# Fitting an antibody to the charged strands of a TIGR04076 family protein

A protein surface crowded with arginines and carboxylates is an awkward place to bind. Each charge is comfortable in water, and an antibody that covers it has to offer something in return, while also fitting the small nonpolar patches in between. That is the problem posed by this site on a TIGR04076 family protein, which is built mostly of strands with loops alongside.

The target sequence, possibly one domain of the full protein: MQNDVSDGGTRMTKRYRIIARVAELRSQPGESPCKLYKVGDEFDLSKDSERAKVCRWAYNSMLPFITVLEFGGAFPWGKDPDRVSVACPDPGNVVVYELRRAGEIKPT

The starting binder, an antibody Fv: VH: EVQLQQSGPELVKPGASVKMSCKASGYTSTDGEMHWVKQKPGQGLEWIGYIYPDDGYTKYNEKFKGKATLTSDKSSSTAYMELSSLTSEDSAVYYCARDFSLAYWGQGTLVTVSA VL: DIVMTQSPATLSVTPGDRVSLSCRASQSVLMLLHWYRQKSHESPRLLIKYANQLESGIPSRFSGSGSGSDFTLSINSVEPEDVGVYYCQNDYDSPETFGSGTKLEIK

Predicted structure:
Amino acid sequence: MQNDVSDGGTRMTKRYRIIARVAELRSQPGESPCKLYKVGDEFDLSKDSERAKVCRWAYNSMLPFITVLEFGGAFPWGKDPDRVSVACPDPGNVVVYELRRAGEIKPT
Amino acid sequence: EVQLQQSGPELVKPGASVKMSCKASGYTSTDGEMHWVKQKPGQGLEWIGYIYPDDGYTKYNEKFKGKATLTSDKSSSTAYMELSSLTSEDSAVYYCARDFSLAYWGQGTLVTVSA
Amino acid sequence: DIVMTQSPATLSVTPGDRVSLSCRASQSVLMLLHWYRQKSHESPRLLIKYANQLESGIPSRFSGSGSGSDFTLSINSVEPEDVGVYYCQNDYDSPETFGSGTKLEIK
Repeated sequence: MQNDVSDGGTRMTKRYRIIARVAELRSQPGESPCKLYKVGDEFDLSKDSERAKVCRWAYNSMLPFITVLEFGGAFPWGKDPDRVSVACPDPGNVVVYELRRAGEIKPT
Repeated sequence: EVQLQQSGPELVKPGASVKMSCKASGYTSTDGEMHWVKQKPGQGLEWIGYIYPDDGYTKYNEKFKGKATLTSDKSSSTAYMELSSLTSEDSAVYYCARDFSLAYWGQGTLVTVSA
Repeated sequence: DIVMTQSPATLSVTPGDRVSLSCRASQSVLMLLHWYRQKSHESPRLLIKYANQLESGIPSRFSGSGSGSDFTLSINSVEPEDVGVYYCQNDYDSPETFGSGTKLEIK
């Protein structure tokens, strides 16, 4: 009985792996770009070692968006429901990340 | 270095289906996504979709939903694309390409749909 | 869908010329923009990734610039082997559309 309750079909929300990709680096005039990353760097946020490489302040700013994507939600803007861009909170050296849904995590 | 080897040319009749393959070599574990791109003779490039071979997750250009089906066999490092209900509009070269920046391209598979 | 507009459609040049190819997106794609060259009867080849990063093995005469919606591919001294069709591609939003291409010819 794999699931007399869990197999009602409505309680088992799909979950997705989320990949963050550096999509843009911005700096204030006269300042160097962020040296930690290059545009195109990727981080699989489902893996502890990769998630740890993301600046924790940036991760905190991304977390609400990660939650929506991870559970299959969508945002009221943008055309692609599988992606959203989020800027880190460093006003002098902004890193813009693209978050993207990747493979579906199957229930165990 | 990564190499992508695609299956050979296909001559098929309208209404039939065709399944082509793209085998990656030089990769062992962290597989990037495999993209597919269409190019009609003398025309530009059109993105079809991608598959993430690790778990089979796919993303399609809406224009190709119902036309193209992407699958993969992780153990053989091979991605597949099947085209269904073929018409003359499907005659093209089909490329597989790896990574979001499409850094690695296969040699292309020519599909000719002819009565 | 994001429309990628390339200009000019065709560019005829003499070897040694400096050239610039334009790609304009219908909305911002941040720096998620790639450039490819396709020679006759060959697969496309990545030249520049993420707007301005020269791909390994591509000659340093190629460079890319821009962000947001306006991008440029530059060749500072065109060589005969550079003939082909150049495409830009949006990697910001799905579908990852390509531009219609710029054909580079040698006079």

Residues are numbered sequentially along each chain, without an antibody numbering scheme. Every structure here, and every gain, loss or tie, is a computational estimate rather than a measurement.

In the starting model, the light chain lies across target R21, A23, E24 and V39, with its CDR-L3 loop reaching D80 and R83. The heavy chain covers target D82, R100, A102 and G103. Each mutant is built on and compared with the baseline, meaning the best design so far.

## Light-chain L32N and D93N

With light-chain L32N and D93N in place, the antibody plausibly binds far worse. In the baseline, light-chain L32 packs against target R21, A23 and E98, while light-chain D93 hydrogen bonds to the backbone of target D80, despite their like charges.

The mutant has no reliable pose, so its contacts cannot be read. Asparagine would ease the repulsion at position 93, but at 32 it puts a polar amide where leucine supplied nonpolar packing, which may be the expense.

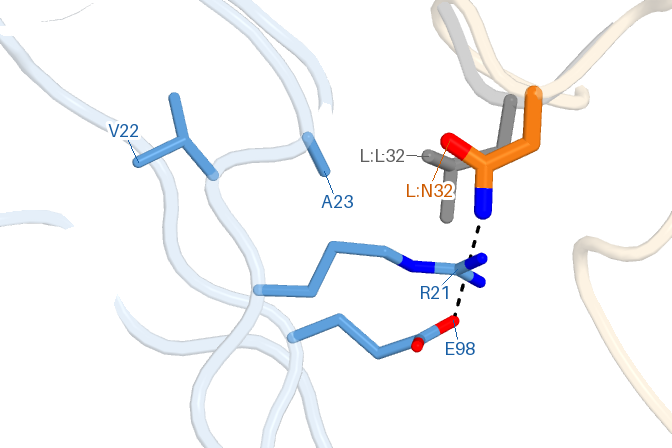
Light-chain L32N beside target R21, V22, A23 and E98, with the old side chain gray, the new one orange and target residues blue. These views use one predicted model apiece and draw its polar contacts as dashes; the discussion ignores those that don't recur across predictions.

## Light-chain D91Y and S94T

With light-chain D91Y and S94T introduced, predicted affinity falls sharply. Light-chain D91 makes a salt bridge to target R21 and hydrogen bonds through its backbone to R21 and R83. Light-chain S94 offers its backbone to target D80.

The model cannot place this mutant with confidence. Tyrosine removes a negative charge beside the arginines and adds considerable bulk, so it seems a likelier cause than threonine's extra methyl group.

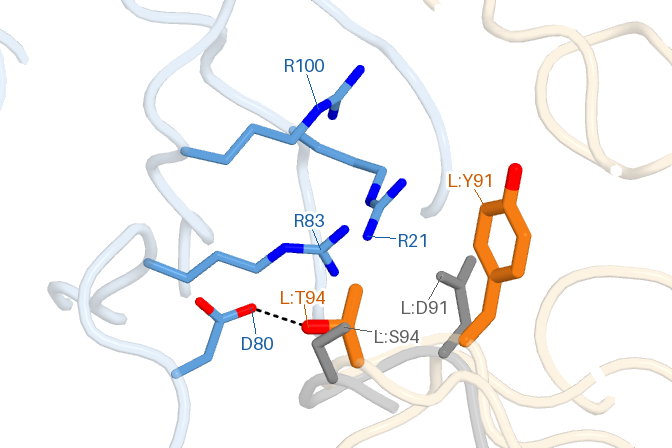
Light-chain D91Y and S94T with target R21, D80, R83 and R100.

## Heavy-chain K59A and light-chain Y50F

Predicted affinity following heavy-chain K59A and light-chain Y50F decreases relative to the baseline. Heavy-chain K59 forms salt bridges with target D80 and D82, and light-chain Y50 rests on target V39 and G40.

No dependable pose emerges. Phenylalanine keeps the ring, whereas alanine has neither lysine's reach nor its charge, which points tentatively to the heavy-chain substitution.

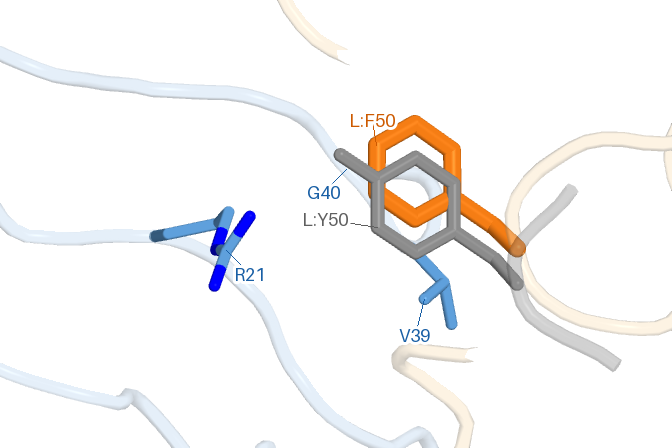
Light-chain Y50F with target R21, V39 and G40.

## Heavy-chain Y52S and light-chain Y50G

Swapping in heavy-chain Y52S and light-chain Y50G is expected to leave a weaker binder. Heavy-chain Y52 only grazes target R17, so it has little direct contact to lose. Glycine at light-chain 50, however, removes the whole side chain that covers target V39 and G40. That loss could explain the result, though the mutant's pose is too uncertain to check.

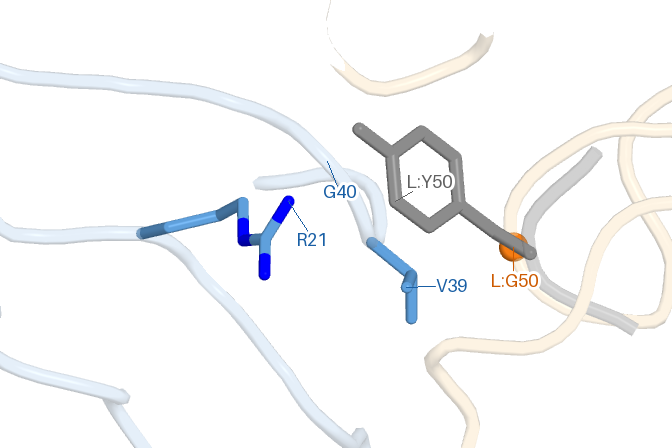
Light-chain Y50G with target R21, V39 and G40.

## Light-chain M31A and Y92V

Light-chain M31A and Y92V may render the antibody a stronger binder than the baseline. Like the methionine, light-chain A31 makes a backbone-to-backbone hydrogen bond with target A23 and packs against E24 and V39. Light-chain V92 keeps the backbone hydrogen bond to target R83. Elsewhere, heavy-chain Y57 picks up contact with target R101.

These hydrogen bonds need no large side chain, and trimming may let the antibody settle more comfortably, but the contacts do not clearly account for the gain. Both substitutions enter the baseline.

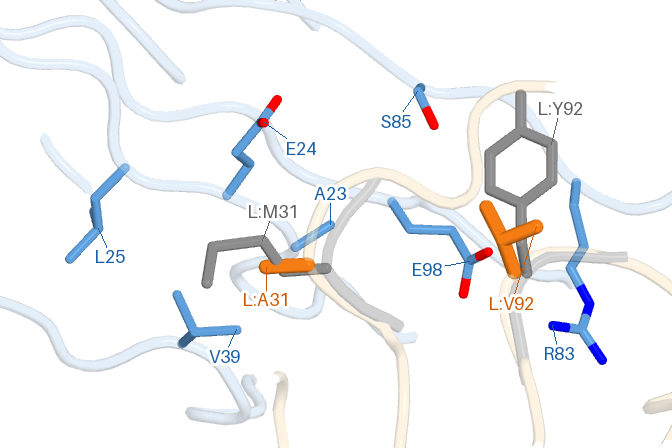
Light-chain M31A and Y92V with target A23, E24, V39 and R83 among the residues drawn.

## Heavy-chain Y52E and Y57F

Computed affinity following heavy-chain Y52E and Y57F turns out higher. Heavy-chain Y52 only brushes target R17, I19 and R100, whereas glutamate forms a salt bridge with R17 and packs against A102. Heavy-chain F57 gives up tyrosine's hydrogen bond to target D82, but touches that residue and still lies against R101, A102 and G103.

Turning a marginal contact into a charge pair is an appealing explanation, although the substitutions are not tested apart. Both carry forward.

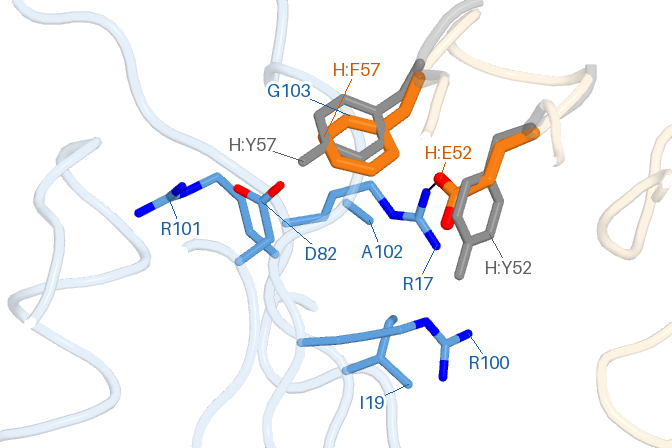
Heavy-chain Y52E and Y57F with target R17, I19, D82, R100, R101, A102 and G103.

## Light-chain L30Q and P95T

With light-chain L30Q and P95T in place, the antibody is predicted to bind much more weakly. Light-chain L30 packs against target A23 and E24. Glutamine keeps A23 and finds a hydrogen bond to target S85, but lets go of E24.

Light-chain position 95 makes no consistent contact as either residue. Still, proline restrains a loop's shape, and its removal may be why neighboring S94 loses a hydrogen bond to target R83. Either substitution could be responsible.

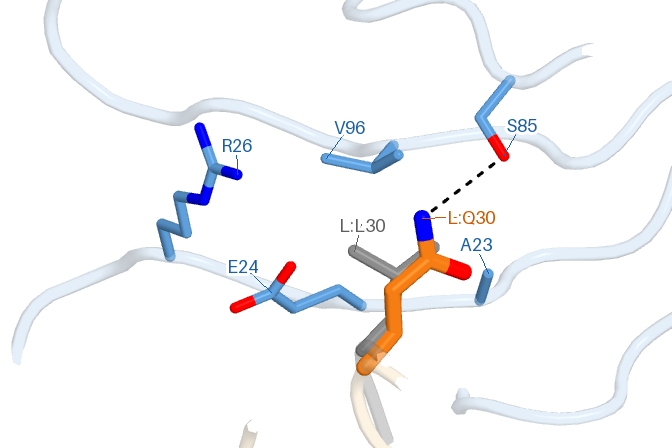
Light-chain L30Q with target A23, E24, R26, S85 and V96.

## Heavy-chain E33Y and light-chain L30A

Once heavy-chain E33Y and light-chain L30A are introduced, modelled affinity drops steeply. Heavy-chain E33 sits near the like-charged target E42, but also forms a salt bridge with target R100. Tyrosine would remove the repulsion and the attraction together, while alanine shortens the light-chain leucine lying on target A23 and E24. With no trustworthy pose for the mutant, both remain suspects.

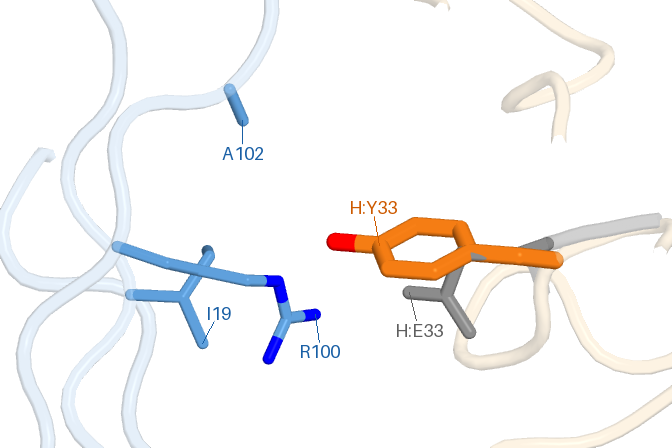
Heavy-chain E33Y, laid onto the earlier design's pose, with target I19, R100 and A102.

## Heavy-chain G32K and light-chain D93E

Against the baseline, predicted affinity following heavy-chain G32K and light-chain D93E increases. Heavy-chain position 32 has no lasting target contact before or after. Light-chain D93 sits close to the carboxylates of target D80 and E98, and glutamate keeps the packing on D80 without those close approaches. Light-chain L32 regains contact with target E98, while light-chain S94 loses a hydrogen bond to target R83.

An extra methylene may let the charge move clear of its acidic neighbors, though a contribution from the lysine cannot be excluded. This pair joins the baseline.

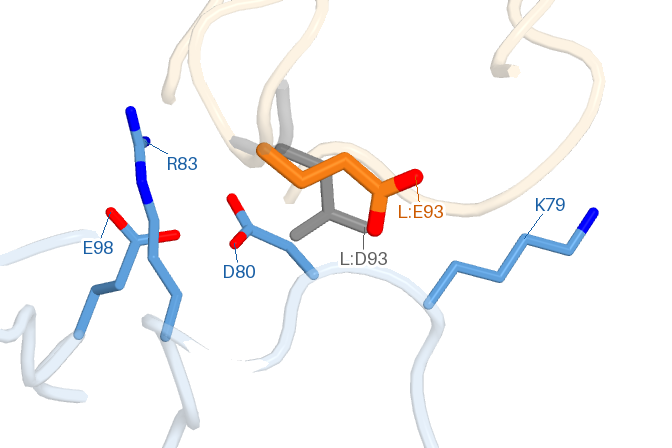
Light-chain D93E with target K79, D80, R83 and E98.

## Heavy-chain K59R and light-chain Y50L

Swapping in heavy-chain K59R and light-chain Y50L should, by prediction, leave a far weaker binder. Arginine preserves the charge facing target D80 and D82, but its broad guanidinium group has different geometric needs from lysine's compact tip. Leucine stays nonpolar beside target V39 and G40, but lacks tyrosine's flat face. Shape may matter at either position, though the mutant yields no convincing pose to show it.

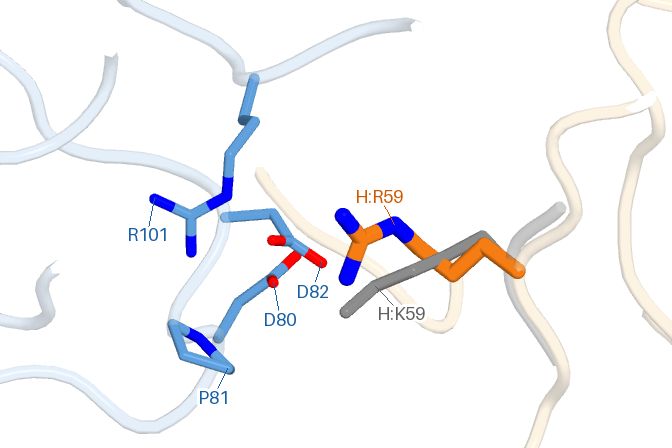
Heavy-chain K59R, laid onto the earlier design's pose, with target D80, P81, D82 and R101.

## Light-chain Y50M and D91S

Light-chain Y50M and D91S may render the antibody much less potent at binding. In this baseline, light-chain D91 forms salt bridges with target R21 and R83, which serine cannot do. Methionine also replaces the ring over target V39 and G40 with a flexible chain.

The pose is again unresolved. Because small serine fares badly just as large tyrosine does, lost charge is a more economical explanation than crowding at position 91.

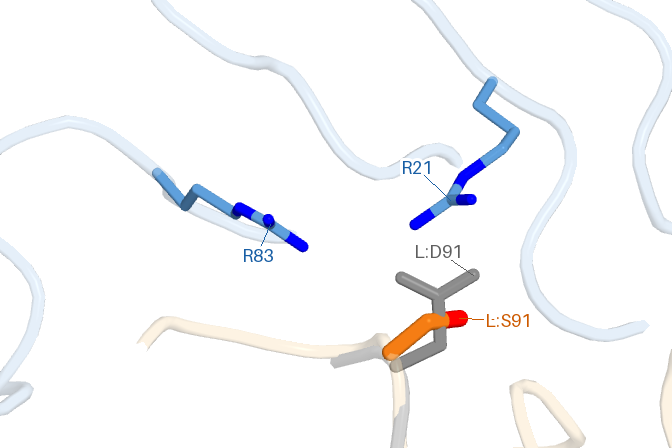
Light-chain D91S, laid onto the earlier design's pose, with target R21 and R83.

## Heavy-chain K59N and light-chain S94H

Predicted affinity following heavy-chain K59N and light-chain S94H turns out lower. Asparagine loses the salt bridges to target D80 and D82 and only skims D82. Heavy-chain D55 also loses its hydrogen bond to the backbone of target G103.

Light-chain H94 keeps its backbone hydrogen bond to target D80 and adds some packing there. The visible losses are thus on the heavy chain, supporting the idea that this acidic loop favors lysine.

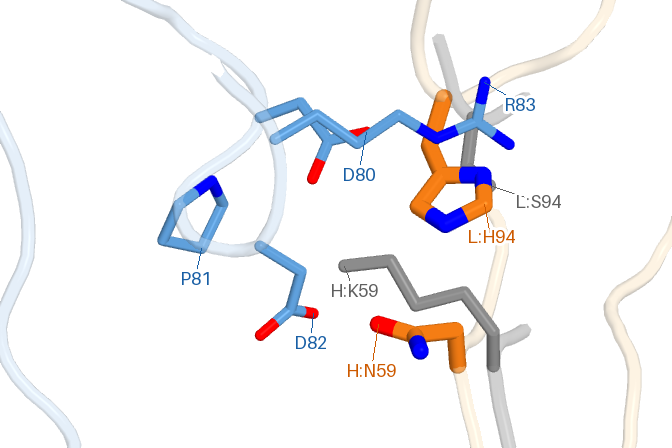
Heavy-chain K59N and light-chain S94H with target D80, P81, D82 and R83.

## Heavy-chain E33G and light-chain D91Y

With heavy-chain E33G and light-chain D91Y in place, the antibody plausibly binds far less well. Glycine abandons the salt bridge to target R100. Light-chain Y91 packs on target R21 and keeps a backbone hydrogen bond to it, but loses the salt bridges to R21 and R83 and the hydrogen bond to R83.

The disruption spreads: heavy-chain E52 leaves target R17 and A102, and heavy-chain F100 leaves target R100. The missing carboxylates may normally hold the wider interface in position.

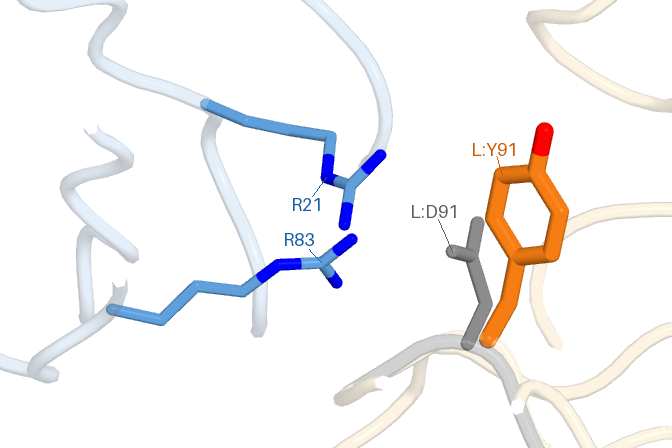
Light-chain D91Y with target R21 and R83.

## Light-chain L30I and E93R

With light-chain L30I and E93R introduced, computed affinity falls a long way. Isoleucine still packs against target A23 and E24, yet neighboring light-chain A31 loses its backbone hydrogen bond to A23 and its contact with V39. Heavy-chain K59 also stops packing on target D82.

Arginine might seem a natural partner for target D80, but it only packs there, and it brings its charge close to target K79. That repulsion, or isoleucine's branching next to the backbone, could be shifting the fit.

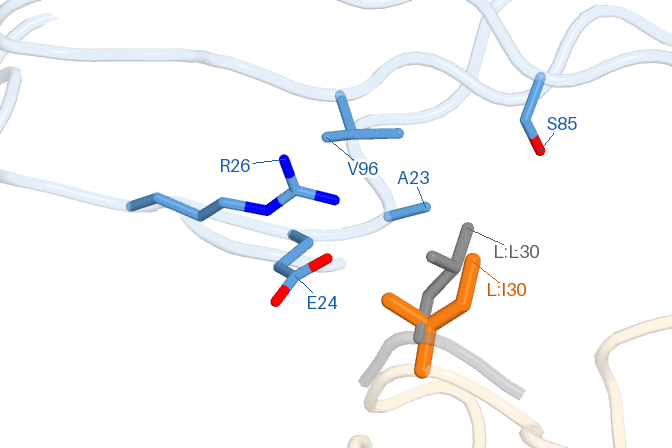
Light-chain L30I with target A23, E24, R26, S85 and V96.

## Light-chain L32F and D91M

Modelled affinity following light-chain L32F and D91M decreases greatly from the baseline. Phenylalanine keeps leucine's contacts with target R21, A23 and E98 and adds V22. Methionine retains the backbone hydrogen bond to target R83 but loses the one to R21, along with the salt bridges.

Elsewhere, heavy-chain E52 gains a salt bridge to target R100 but leaves A102, heavy-chain F100 shifts from target R100 to R21, and light-chain S67 loses a hydrogen bond to target E24. The new contacts apparently fail to make up for the lost ones.

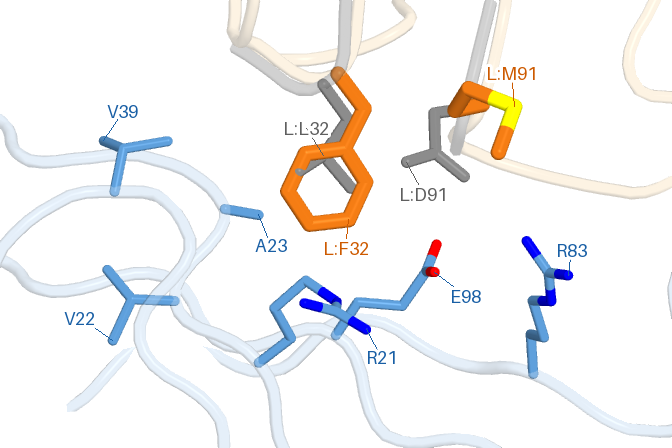
Light-chain L32F and D91M with target R21, V22, A23, V39, R83 and E98.

## Heavy-chain F57W and light-chain Y50F

Swapping in heavy-chain F57W and light-chain Y50F is expected to leave about as good a binder. Tryptophan extends the packing on target A102 and G103 to Y16, D82 and R101, with no evident net benefit. Light-chain F50 covers target V39 and G40 as tyrosine does.

The hydroxyl therefore looks dispensable, which strengthens the suspicion that heavy-chain K59A caused the earlier decline alongside light-chain Y50F. The baseline is unchanged.

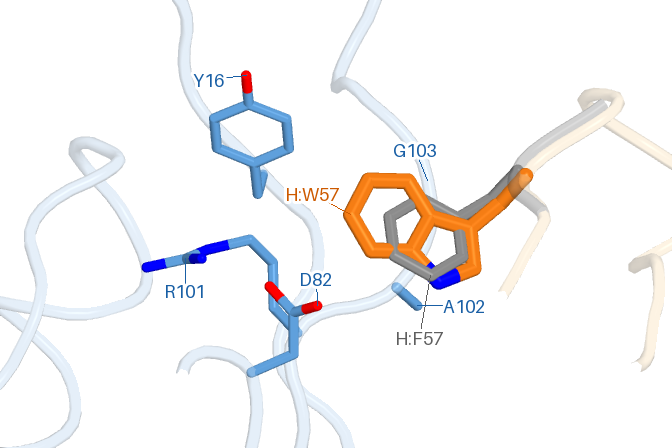
Heavy-chain F57W with target Y16, D82, R101, A102 and G103.

## Heavy-chain F100M and light-chain V92Y

Heavy-chain F100M and light-chain V92Y may leave the antibody about equally potent at binding. Methionine packs against target R100 as phenylalanine does, and the restored light-chain tyrosine keeps the backbone hydrogen bond to target R83.

Both positions appear tolerant. The result also hints that light-chain M31A mattered more than Y92V in their joint gain, though neither is isolated. The baseline stays.

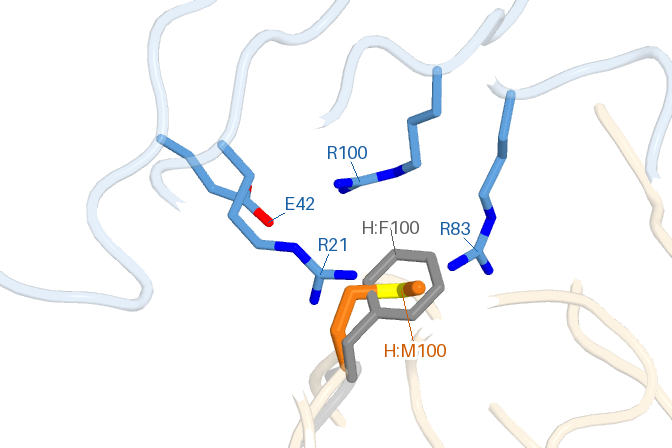
Heavy-chain F100M with target R21, E42, R83 and R100.

## Heavy-chain Y50F and light-chain Y50N

Predicted affinity following heavy-chain Y50F and light-chain Y50N comes out lower. The heavy-chain tyrosine has only glancing contact with target R83 and R100, and phenylalanine has no regular contact at all. Light-chain N50 touches target V39 and hydrogen bonds to its backbone, but no longer covers G40.

Glycine has no side chain and leaves the backbone exposed, so a flat ring may suit this spot better than an extra polar contact.

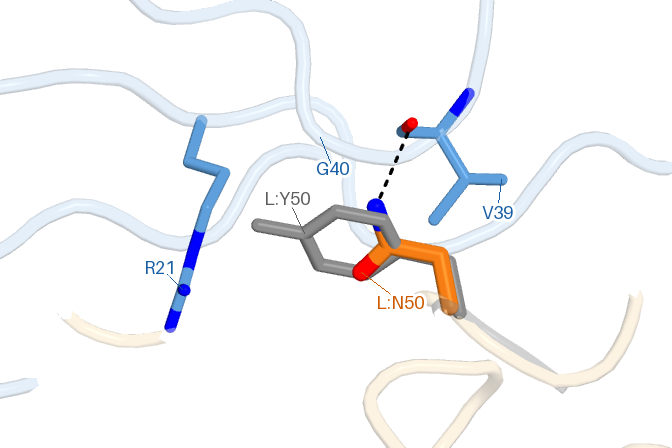
Light-chain Y50N with target R21, V39 and G40.

## The resulting design

The best design carries heavy-chain G32K, Y52E and Y57F with light-chain M31A, Y92V and D93E. It is predicted to bind far better than the starting antibody, and its interface is modelled with confidence.

Its sequence is: VH: EVQLQQSGPELVKPGASVKMSCKASGYTSTDKEMHWVKQKPGQGLEWIGYIEPDDGFTKYNEKFKGKATLTSDKSSSTAYMELSSLTSEDSAVYYCARDFSLAYWGQGTLVTVSA VL: DIVMTQSPATLSVTPGDRVSLSCRASQSVLALLHWYRQKSHESPRLLIKYANQLESGIPSRFSGSGSGSDFTLSINSVEPEDVGVYYCQNDVESPETFGSGTKLEIK

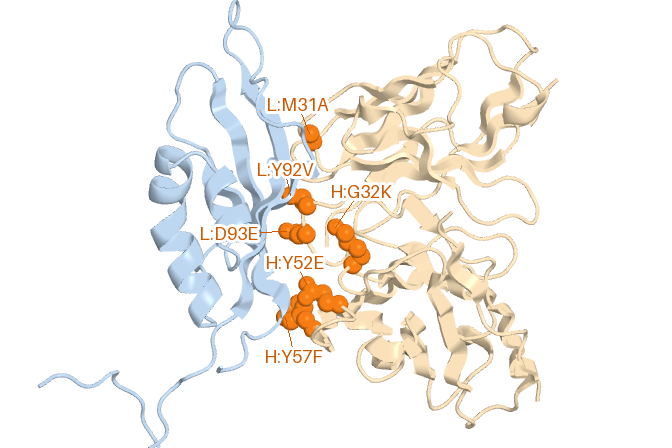
The whole final complex, with the target pale blue, the antibody pale orange and side chains that differ from the start as orange spheres.

## What this target wants from a binder

Since substitutions come in pairs, preferences at single positions are inferences. The predictions chiefly favor carboxylates facing the target's arginines: light-chain D91 at R21 and R83, light-chain E96 at R83, heavy-chain E33 at R100, and heavy-chain E52 and D55 at R17. Opposite target D80 and D82 they favor heavy-chain K59, and beside D80 a glutamate at light-chain 93.

For packing, they favor leucines at light-chain 30 and 32 around target A23, with alanine between them making the backbone hydrogen bond. Aromatic rings suit light-chain 50, over target V39 and G40, and heavy-chain 57, over target A102 and G103. Light-chain 92 accepts valine or tyrosine, and heavy-chain 100 accepts phenylalanine or methionine.

The predictions discourage neutralizing light-chain D91 or heavy-chain E33, replacing heavy-chain K59 even with arginine, altering those leucines, removing the ring at light-chain 50, or placing a positive charge near target K79. In these models, extra contacts do not rescue a mutant that gives up a well-placed charge pair.